Let's begin with a phenylalanine. It sat on a helix near the end of the target chain, with leucine, valine and phenylalanine side chains from the binder gathered around its ring. Our target was an ArnR1-like winged helix-turn-helix domain-containing protein from Nitrososphaerota, possibly just one domain of it, and our binder was an 82-residue minibinder.

The target sequence was: MSKHQYRSEMGIISDILRVVLDCDRHGTIISSISRSANLSHYTAIEKCQKLIDFGLMKSTNDGRTRTFTITEKGIHFFQELQKFLETVQEIKIRY

The starting design was: QESKSSSSLSKREKRERMRAEALITLFIFFFEEVKEMEEEAEEEGDEEAEEEAEEFKRLLKQVFSLFSLSDSTMKKILKIIQ

In silico complex, binder last:
């Protein structure tokens, strides 16, 4: 039934970036990302680290709290991802 | 507001470059996700996970063919998805 788990992955990345984009000045903590993207704490950290590795997000750590912010590259990635997701929906509708 | 000044062209060129870079990053990001899925499936001998990774790869290629990309951007992405 979950034939399109990869669509869920793209949606997850979109949700993470949207949450972080909406809070860019204050930064976003992992619990907010986890809640908004419907992820376990571990999965949310894993996805965020991959986004950081790609330069789409960065984090700061004040010794106790890790806060995530979106980068300029991340904003452009998010915009293209929205177009990508729209195209995926169009393909699904046609089949 | 000056005529078609270098700063105006530079701004438009910057925006298009950032979009091309974002698209390249998007395909690299998700093709690396596919590679990770393939490696995990092979390590565990999970044929269903392998099929899932192949379907994701097919979807990425299909969507890629629908985007209008410059020749240089297309060449970079094609090298990655080989």
């Amino acid at each position: 039934m979950s034939k399109h788990q990869y669509r869920s992955e793209m949606g997850i990345i979109s949700d993470i970036l949207r949450v972080v984009l909406d809070c860019d000045r204050h930064g976003t903590i992992i619990s907010s990302i986890s809640r908004s993207a419907n992820l376990s704490h571990y999965t949310a950290i894993e996805k965020c680290q991959k986004l950081i590795d790609f330069g789409l997000m960065k984090s700061t750590n004040d010794g106790r709290t890790r806060t995530f912010t979106i980068t300029e590259k991340g904003i452009h990635f998010f915009q293209e991802l929205q177009k990508f997701l729209e195209t995926v929906q169009e393909i699904k509708i046609r089949y | 507001q000056e005529s078609k000044s270098s700063s105006s062209l530079s701004k438009r060129e910057k925006r298009e470059r950032m979009r091309a870079e974002a698209l390249i990053t998007l395909f690299i990001f998700f093709f690396e996700e596919v590679k990770e899925m393939e490696e995990e499936a092979e390590e565990e001998g999970d044929e269903e996970a392998e099929e899932e990774a192949e379907e994701f790869k097919r979807l990425l290629k299909q969507v890629f063919s629908l985007f209008s990309l410059s020749d240089s951007t297309m060449k970079k992405i094609l090298k990655i998805i080989q």

That phenylalanine was target Phe84, part of a hydrophobic surface that included Met10, Ile13, Phe54, Phe77 and Leu81, with the charged Glu9, Lys50 and Glu80 alongside. The binder met it with two helices, the first presenting Leu26, Phe29 and Phe30, the second Phe56, Leu59 and Val63.

Every structure and every change in binding here was computed, and none was measured. Each candidate made one or more swaps in the binder and was compared with the baseline, the best design up to that point.

We started with Leu26Gly + Glu52Thr, which ranked far worse. Leu26 had nestled among target Phe77, Glu80, Leu81 and Phe84, while Glu52, on the second helix, had touched target Gln5. The candidate could not be placed reliably on the target. Glycine removes the side chain and loosens a helix, a plausible cause, though the swaps were not separated.

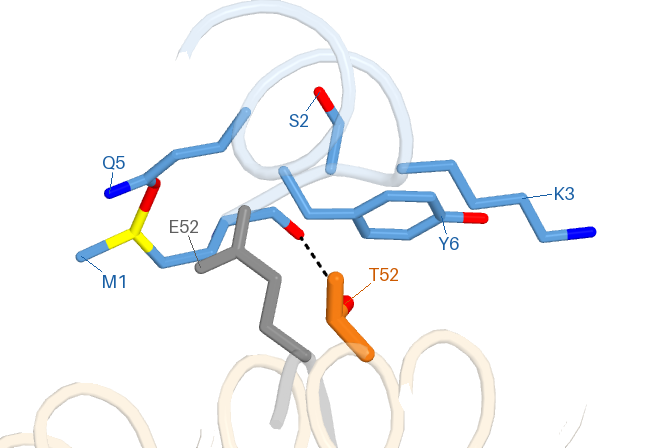
Glu52Thr is shown near target Gln5 and Tyr6, with the old side chain gray, the new one orange and target residues blue. In every panel, a dashed line is a polar contact in that particular model; the description keeps to bonds found in a majority of the models.

Ile28Leu + Glu52Gln + Phe56Pro was predicted to bind far worse. Leu28 only grazed target Phe54, where isoleucine had rested. Gln52 lost target Gln5, and Pro56 gave up the ring's contacts with target Tyr6 and Met10. Proline may also have distorted the second helix, since nearby binder Leu59 let go of target Tyr6 and Val88.

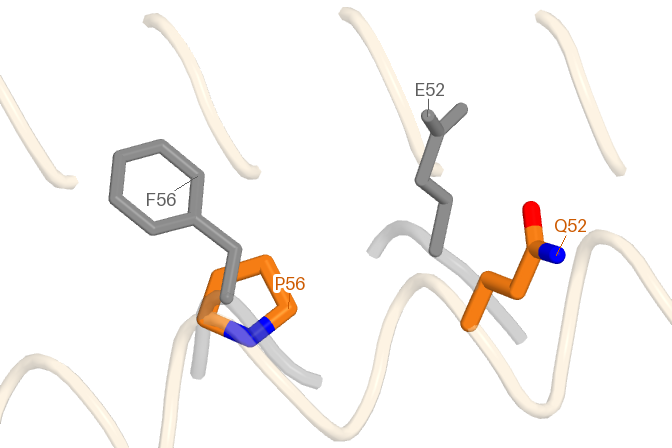
Glu52Gln and Phe56Pro are shown with the old binder laid onto the new pose, and no target residue near enough to draw.

Arg19Glu + Leu23Ile, both in the first helix, gave a much poorer predicted binder. Arg19 had formed a salt bridge with target Glu80, and Leu23 had leaned on that same residue. No trustworthy pose emerged, so we can only infer that placing an acid opposite an acid contributed.

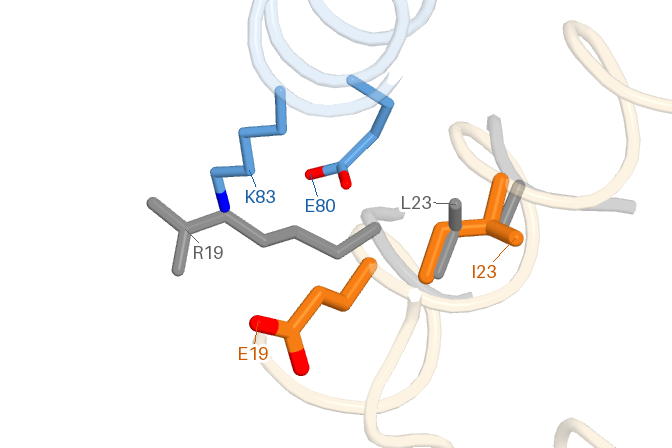
Arg19Glu and Leu23Ile are laid onto the earlier design's pose, beside target Glu80 and Lys83.

Leu60Ser, in the second helix, was inferior by the score. Leucine had touched target Phe84, whereas serine found no lasting partner. The first helix adjusted too, with Leu26 leaving target Phe84 and Phe30 trading target Leu81 for it. A small polar residue here may have disturbed the packing that positioned its neighbours.

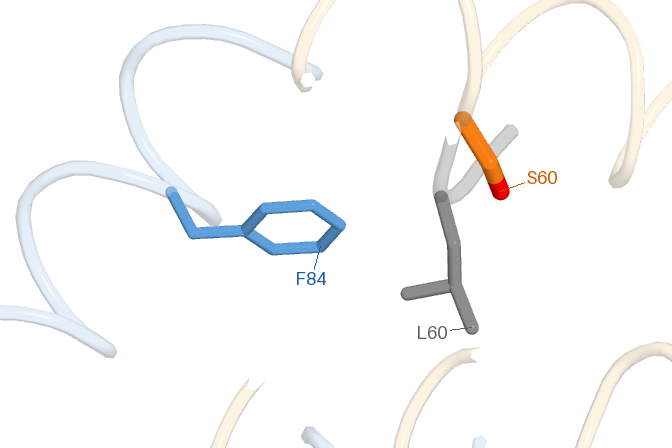
Leu60Ser is shown with target Phe84.

Val63Ile was predicted to bind better and became the baseline. Valine had lain against target Phe84 and Thr87. Isoleucine kept both and reached Met10 as well, so its extra carbon probably filled spare hydrophobic space. Notice that binder Leu60 lost target Phe84, and binder Phe56 and Leu59 lost target Tyr6. Those contacts were apparently dispensable.

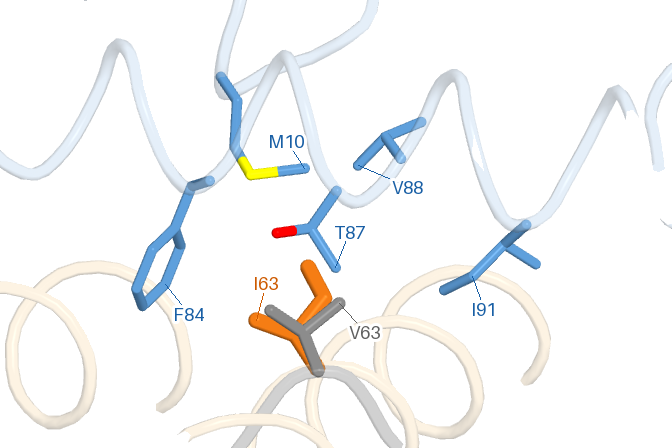
Val63Ile is shown among target Met10, Phe84, Thr87, Val88 and Ile91.

Glu33Thr + Leu59Ile ranked better, and both swaps were carried forward. Glu33, on the first helix, had made salt bridges with target Lys47 and Lys50, but sat close to the negative charge of target Glu9. Threonine rested against Glu9 and hydrogen bonded to Lys50. Ile59 merely brushed target Val88, which leucine had met more fully. Relief of repulsion was a reasonable explanation, although neither swap was tested alone.

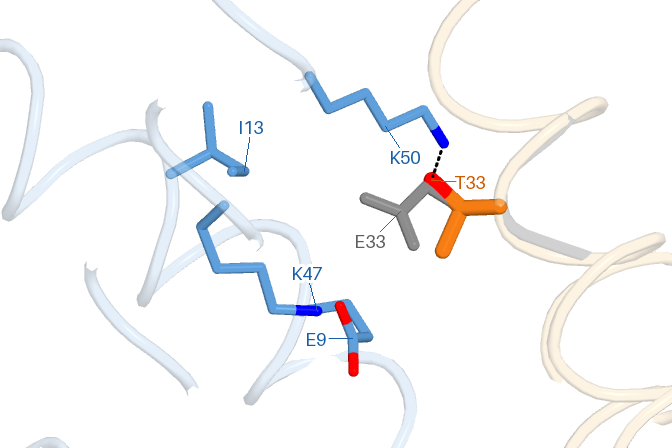
Glu33Thr is shown with target Glu9, Ile13, Lys47 and Lys50.

With Ile28Leu + Glu32Leu + Phe67Asn, the design ranked far worse. Leu28 again made only glancing contact with target Phe54, while Leu32 lay on that ring as glutamate had. In the loop after the second helix, Phe67 had covered target Phe84 and Thr87, and asparagine held neither. Uncovering that patch may have been part of the cost.

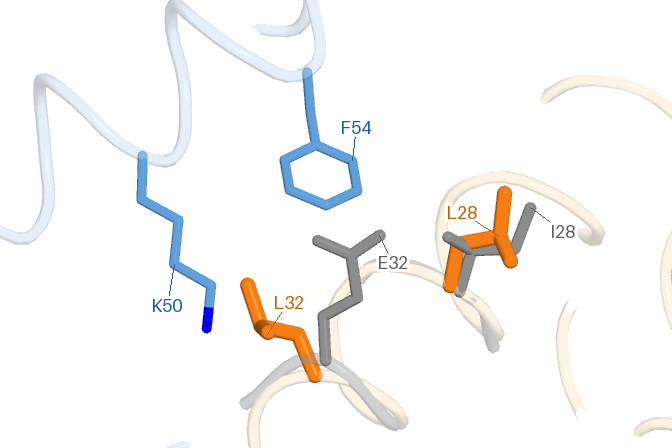
Glu32Leu and Ile28Leu are shown beside target Lys50 and Phe54.

Glu36Ile + Glu40Gly + Gln62Arg was far inferior by the score. In the baseline, Glu36 had paired with target Lys50, Gln62 had touched target Ile91, and Glu40 had no regular partner. The new complex was too uncertain to read. Still, isoleucine cannot make a salt bridge and glycine tends to weaken a helix, so either might have contributed.

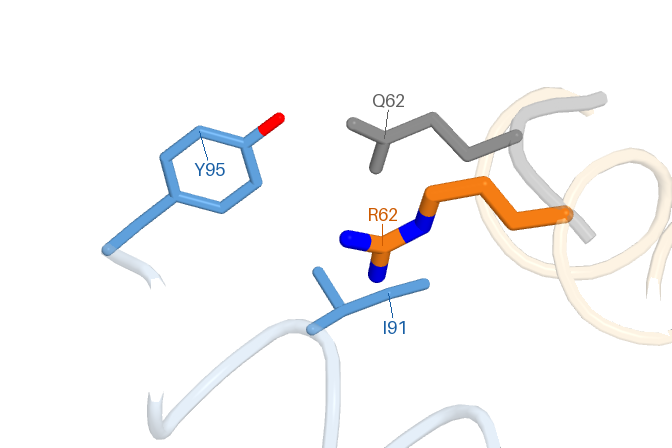
Gln62Arg is laid onto the earlier design's pose, near target Ile91 and Tyr95.

Leu66Arg ranked about the same, and the baseline kept its leucine. At this end of the second helix, a hydrophobic contact with target Ile91 gave way to a salt bridge with target Glu90, but the arginine also approached the positive charge of target Arg94. The gain and the losses may simply have cancelled.

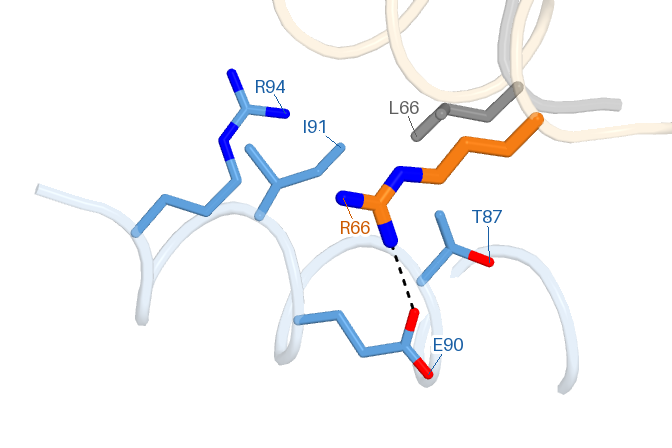
Leu66Arg is shown with target Thr87, Glu90, Ile91 and Arg94.

Leu23Met + Leu26Phe was predicted to bind much worse. Met23 kept target Glu80 but lost Phe84. Phe26 retained target Phe77, Leu81 and Phe84 and exchanged Glu80 for Met10, while binder Arg19 also stopped packing against target Glu80. The larger ring may have fitted awkwardly, but these modest changes did not explain so large a drop.

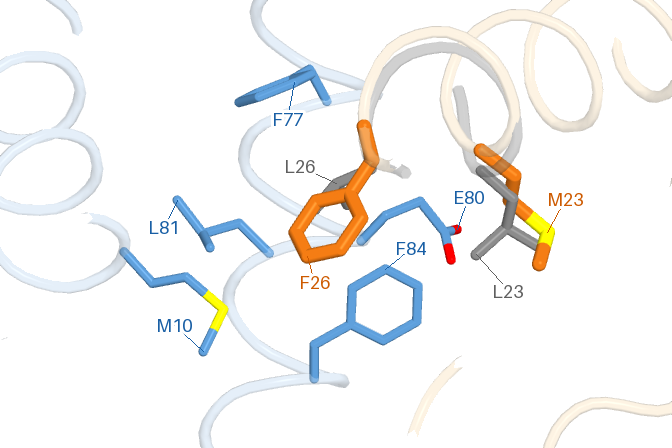
Leu26Phe and Leu23Met are shown among target Met10, Phe77, Glu80, Leu81 and Phe84.

Phe56Val made a far poorer predicted binder. The ring had lain across target Glu9 and Met10, and valine scarcely reached Met10. The effects spread to the first helix, where Arg19 lost its salt bridge to target Glu80 and Phe29 its backbone hydrogen bond to target Lys50. Because this swap came alone, it suggested that the ring helped seat the whole binder.

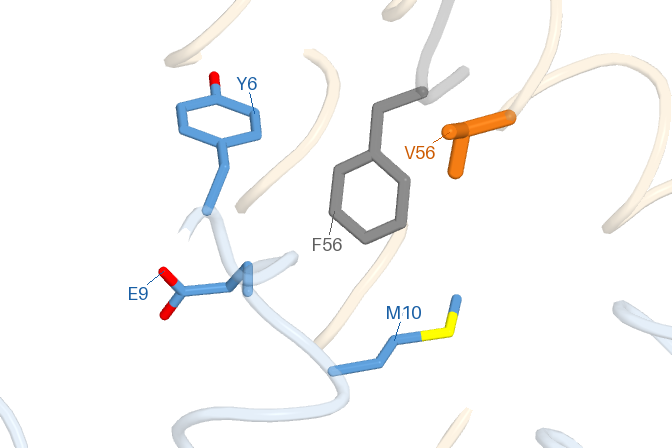
Phe56Val is shown beside target Tyr6, Glu9 and Met10.

Phe29Val + Thr33Ile + Glu40Lys ranked worse. Phe29 had occupied a pocket lined by target Ile13, Lys50, Leu51, Phe54, Leu56 and Phe77, of which valine reached only the phenylalanines. Ile33 touched target Tyr6 and Glu9 but could not supply threonine's hydrogen bond to Lys50, and position 40 remained uninvolved. An underfilled pocket and the missing bond were both plausible causes.

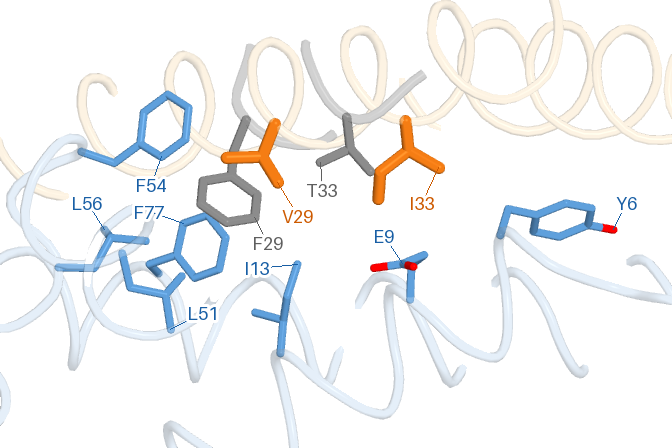
Phe29Val and Thr33Ile are shown with target residues including Tyr6, Glu9, Phe54 and Phe77.

For Phe29Asp + Phe30Met + Glu52Tyr, predicted binding was far worse. Phe29 had filled the pocket we just met, Phe30 had pressed on target Met10, Ile13 and Leu81, and Glu52 no longer had a steady partner. There was no dependable pose to inspect. Burying aspartate's charge in a largely hydrophobic pocket would be expected to cost a great deal, though the other swaps may have added to it.

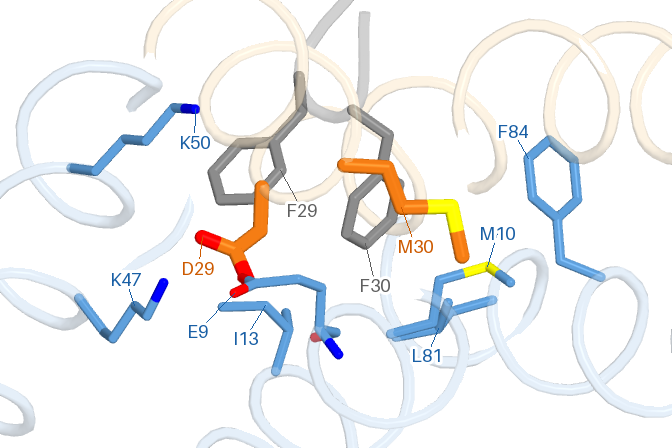
Phe29Asp and Phe30Met are laid onto the earlier design's pose, near target Met10, Ile13, Lys50, Leu81 and Phe84.

Ala22Met + Phe30Leu + Ile59Thr also ranked far worse. Met22 extended alanine's contact with target His76 to Lys73 and Phe77. Leu30 kept target Met10 but left Ile13 and Leu81 for Phe84, and Thr59 lost even the light touch on target Val88. Whatever methionine offered, it perhaps could not make up for the missing ring at position 30.

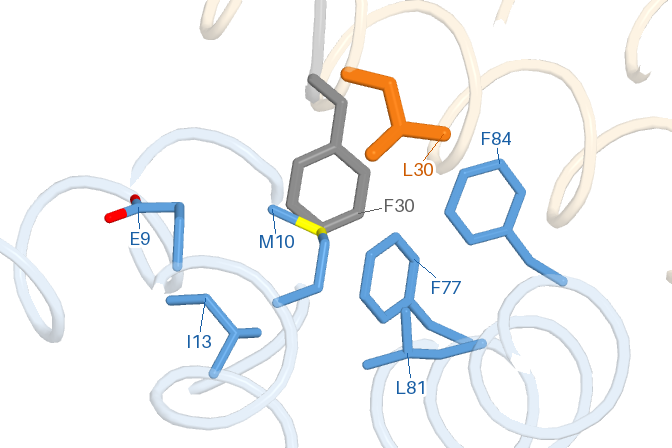
Phe30Leu is shown among target Met10, Ile13, Phe77, Leu81 and Phe84.

Ala22Val + Ile28Glu + Ile59Glu was superior by the score, and all three swaps entered the baseline. Val22 kept target His76 and added Phe77 and Glu80. Glu28 hardly met target Phe54, while Glu59 settled against target Val88, presumably through the carbon part of its side chain. Binder Thr25 also gained a hydrogen bond to target Lys73, and binder Ile63 reached target Val88. Valine may have filled a gap left by alanine, but the credit belonged to the set.

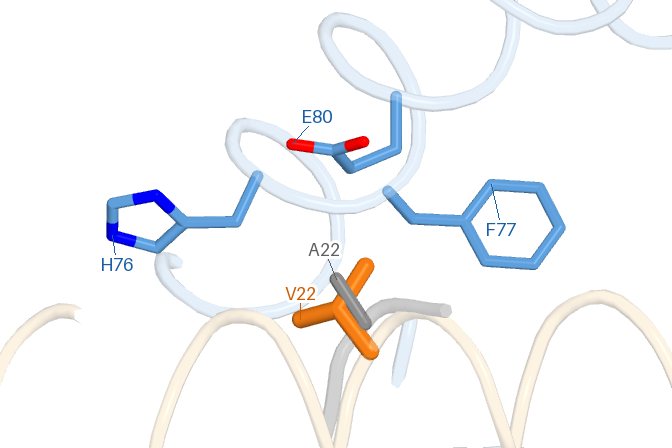
Ala22Val is shown with target His76, Phe77 and Glu80.

Phe30Gln was predicted to bind far worse. In this baseline the ring had contacted target Met10, Ile13, Phe77 and Leu81, whereas glutamine touched just Met10 and Phe84. Next door, binder Phe29 lost target Leu51 and its backbone hydrogen bond to target Lys50. Here position 30 was isolated, and a flexible polar amide seemed a poor substitute for a broad nonpolar ring.

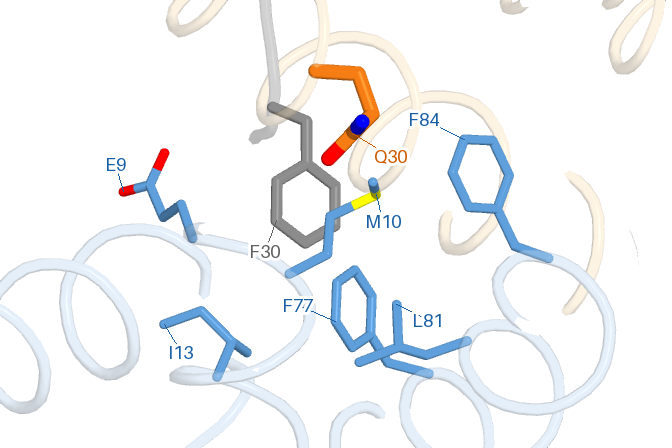
Phe30Gln is shown among target Glu9, Met10, Ile13, Phe77, Leu81 and Phe84.

Phe29Ile + Glu50Arg + Phe64Ala was a much poorer predicted binder. Like valine before it, Ile29 reached only target Phe54 and Phe77, and binder Phe30 lost target Ile13 and Phe77. Binder positions 50 and 64, on the second helix, had no stable contact with the target before or after. The pocket was probably underfilled again, and removing Phe64 might have weakened the binder's own core.

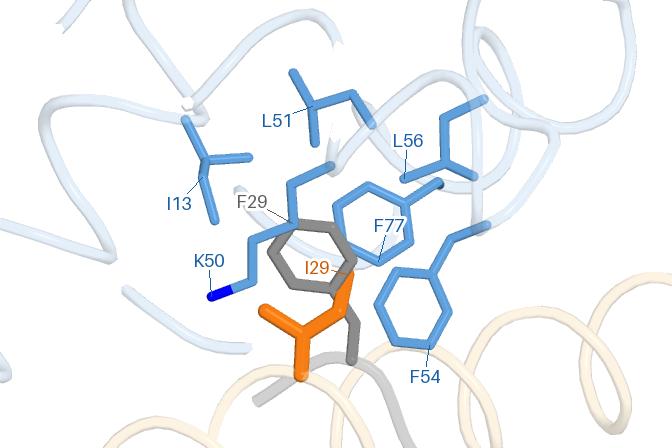
Phe29Ile is shown with target Ile13, Lys50, Leu51, Phe54, Leu56 and Phe77.

Leu26Ile + Ile63Met ranked worse. Ile26 held target Phe77 and Glu80 but lost Leu81 and Phe84. Met63 held target Met10 and Phe84 but lost Thr87 and Val88. Both swaps preserved hydrophobic character and roughly preserved size, which suggested that side-chain shape mattered at one or both positions.

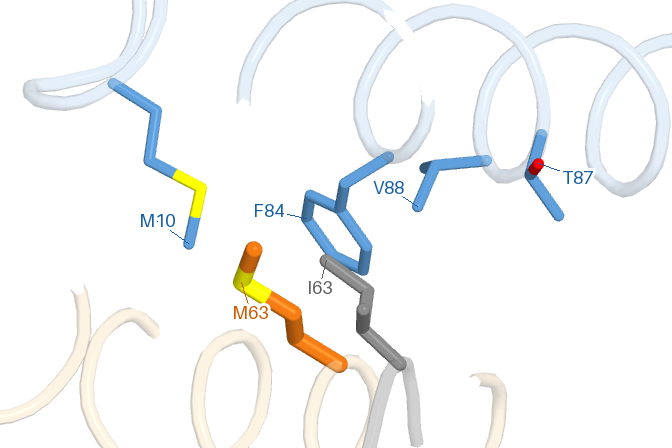
Ile63Met is shown beside target Met10, Phe84, Thr87 and Val88.

Lys14Arg + Phe30Gln + Leu60Ser was far inferior by the score. Positions 14 and 60 did not engage the target in either design. Gln30 gave up all of the ring's partners and touched only target Phe84, while binder Phe29 and Thr33 lost their hydrogen bonds to target Lys50. This agreed with the earlier candidates in which Phe30Gln and Leu60Ser had each lost ground alone.

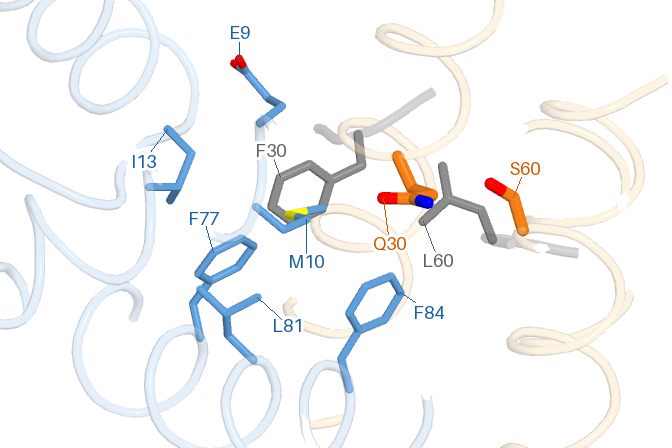
Phe30Gln and Leu60Ser are shown with target Met10, Ile13, Phe77, Leu81 and Phe84.

So where did we end up? The best design differed from the start by Ala22Val + Ile28Glu + Glu33Thr + Leu59Glu + Val63Ile. It was predicted to bind far better than the starting design, and its interface was modelled with confidence.

Its sequence was: QESKSSSSLSKREKRERMRAEVLITLFEFFFETVKEMEEEAEEEGDEEAEEEAEEFKRELKQIFSLFSLSDSTMKKILKIIQ

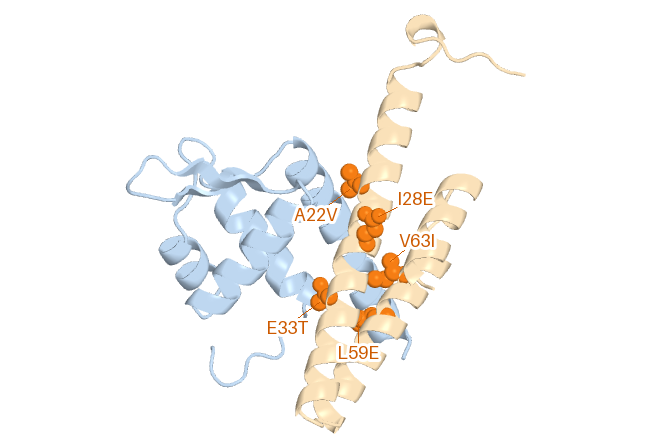
The whole final complex is shown with the target pale blue, the binder pale orange and the side chains that differ from the start as orange spheres.

What, then, did this target want from a binder? The predictions favored a hydrophobic centre on the binder's first helix, with leucine at 26 against target Phe77, Leu81 and Phe84, phenylalanine at 29 in the pocket by target Leu51 and Phe54, and phenylalanine at 30 over target Met10 and Ile13. On the second helix they favored phenylalanine at 56, against target Glu9 and Met10, and isoleucine at 63, spanning target Met10 and Phe84. Single swaps supported the choices at 30, 56 and 63, while the case for 26 and 29 rested on combinations.

Around that centre, again judging from combined swaps, the predictions favored valine at binder position 22, a neutral threonine at 33 between target Glu9 and Lys50, and a ring at 67. They also favored keeping the salt bridges from binder Arg19 to target Glu80 and from binder Glu36 to target Lys50. Binder positions 28, 59 and 66 tolerated charge.

The things to avoid were smaller or polar replacements for the central rings, glycine or proline within the helices, acids facing target Glu9 or Glu80, and serine in place of binder Leu60. The best predicted binding came from leaving the aromatic anchors in place and making small adjustments of size and charge around them.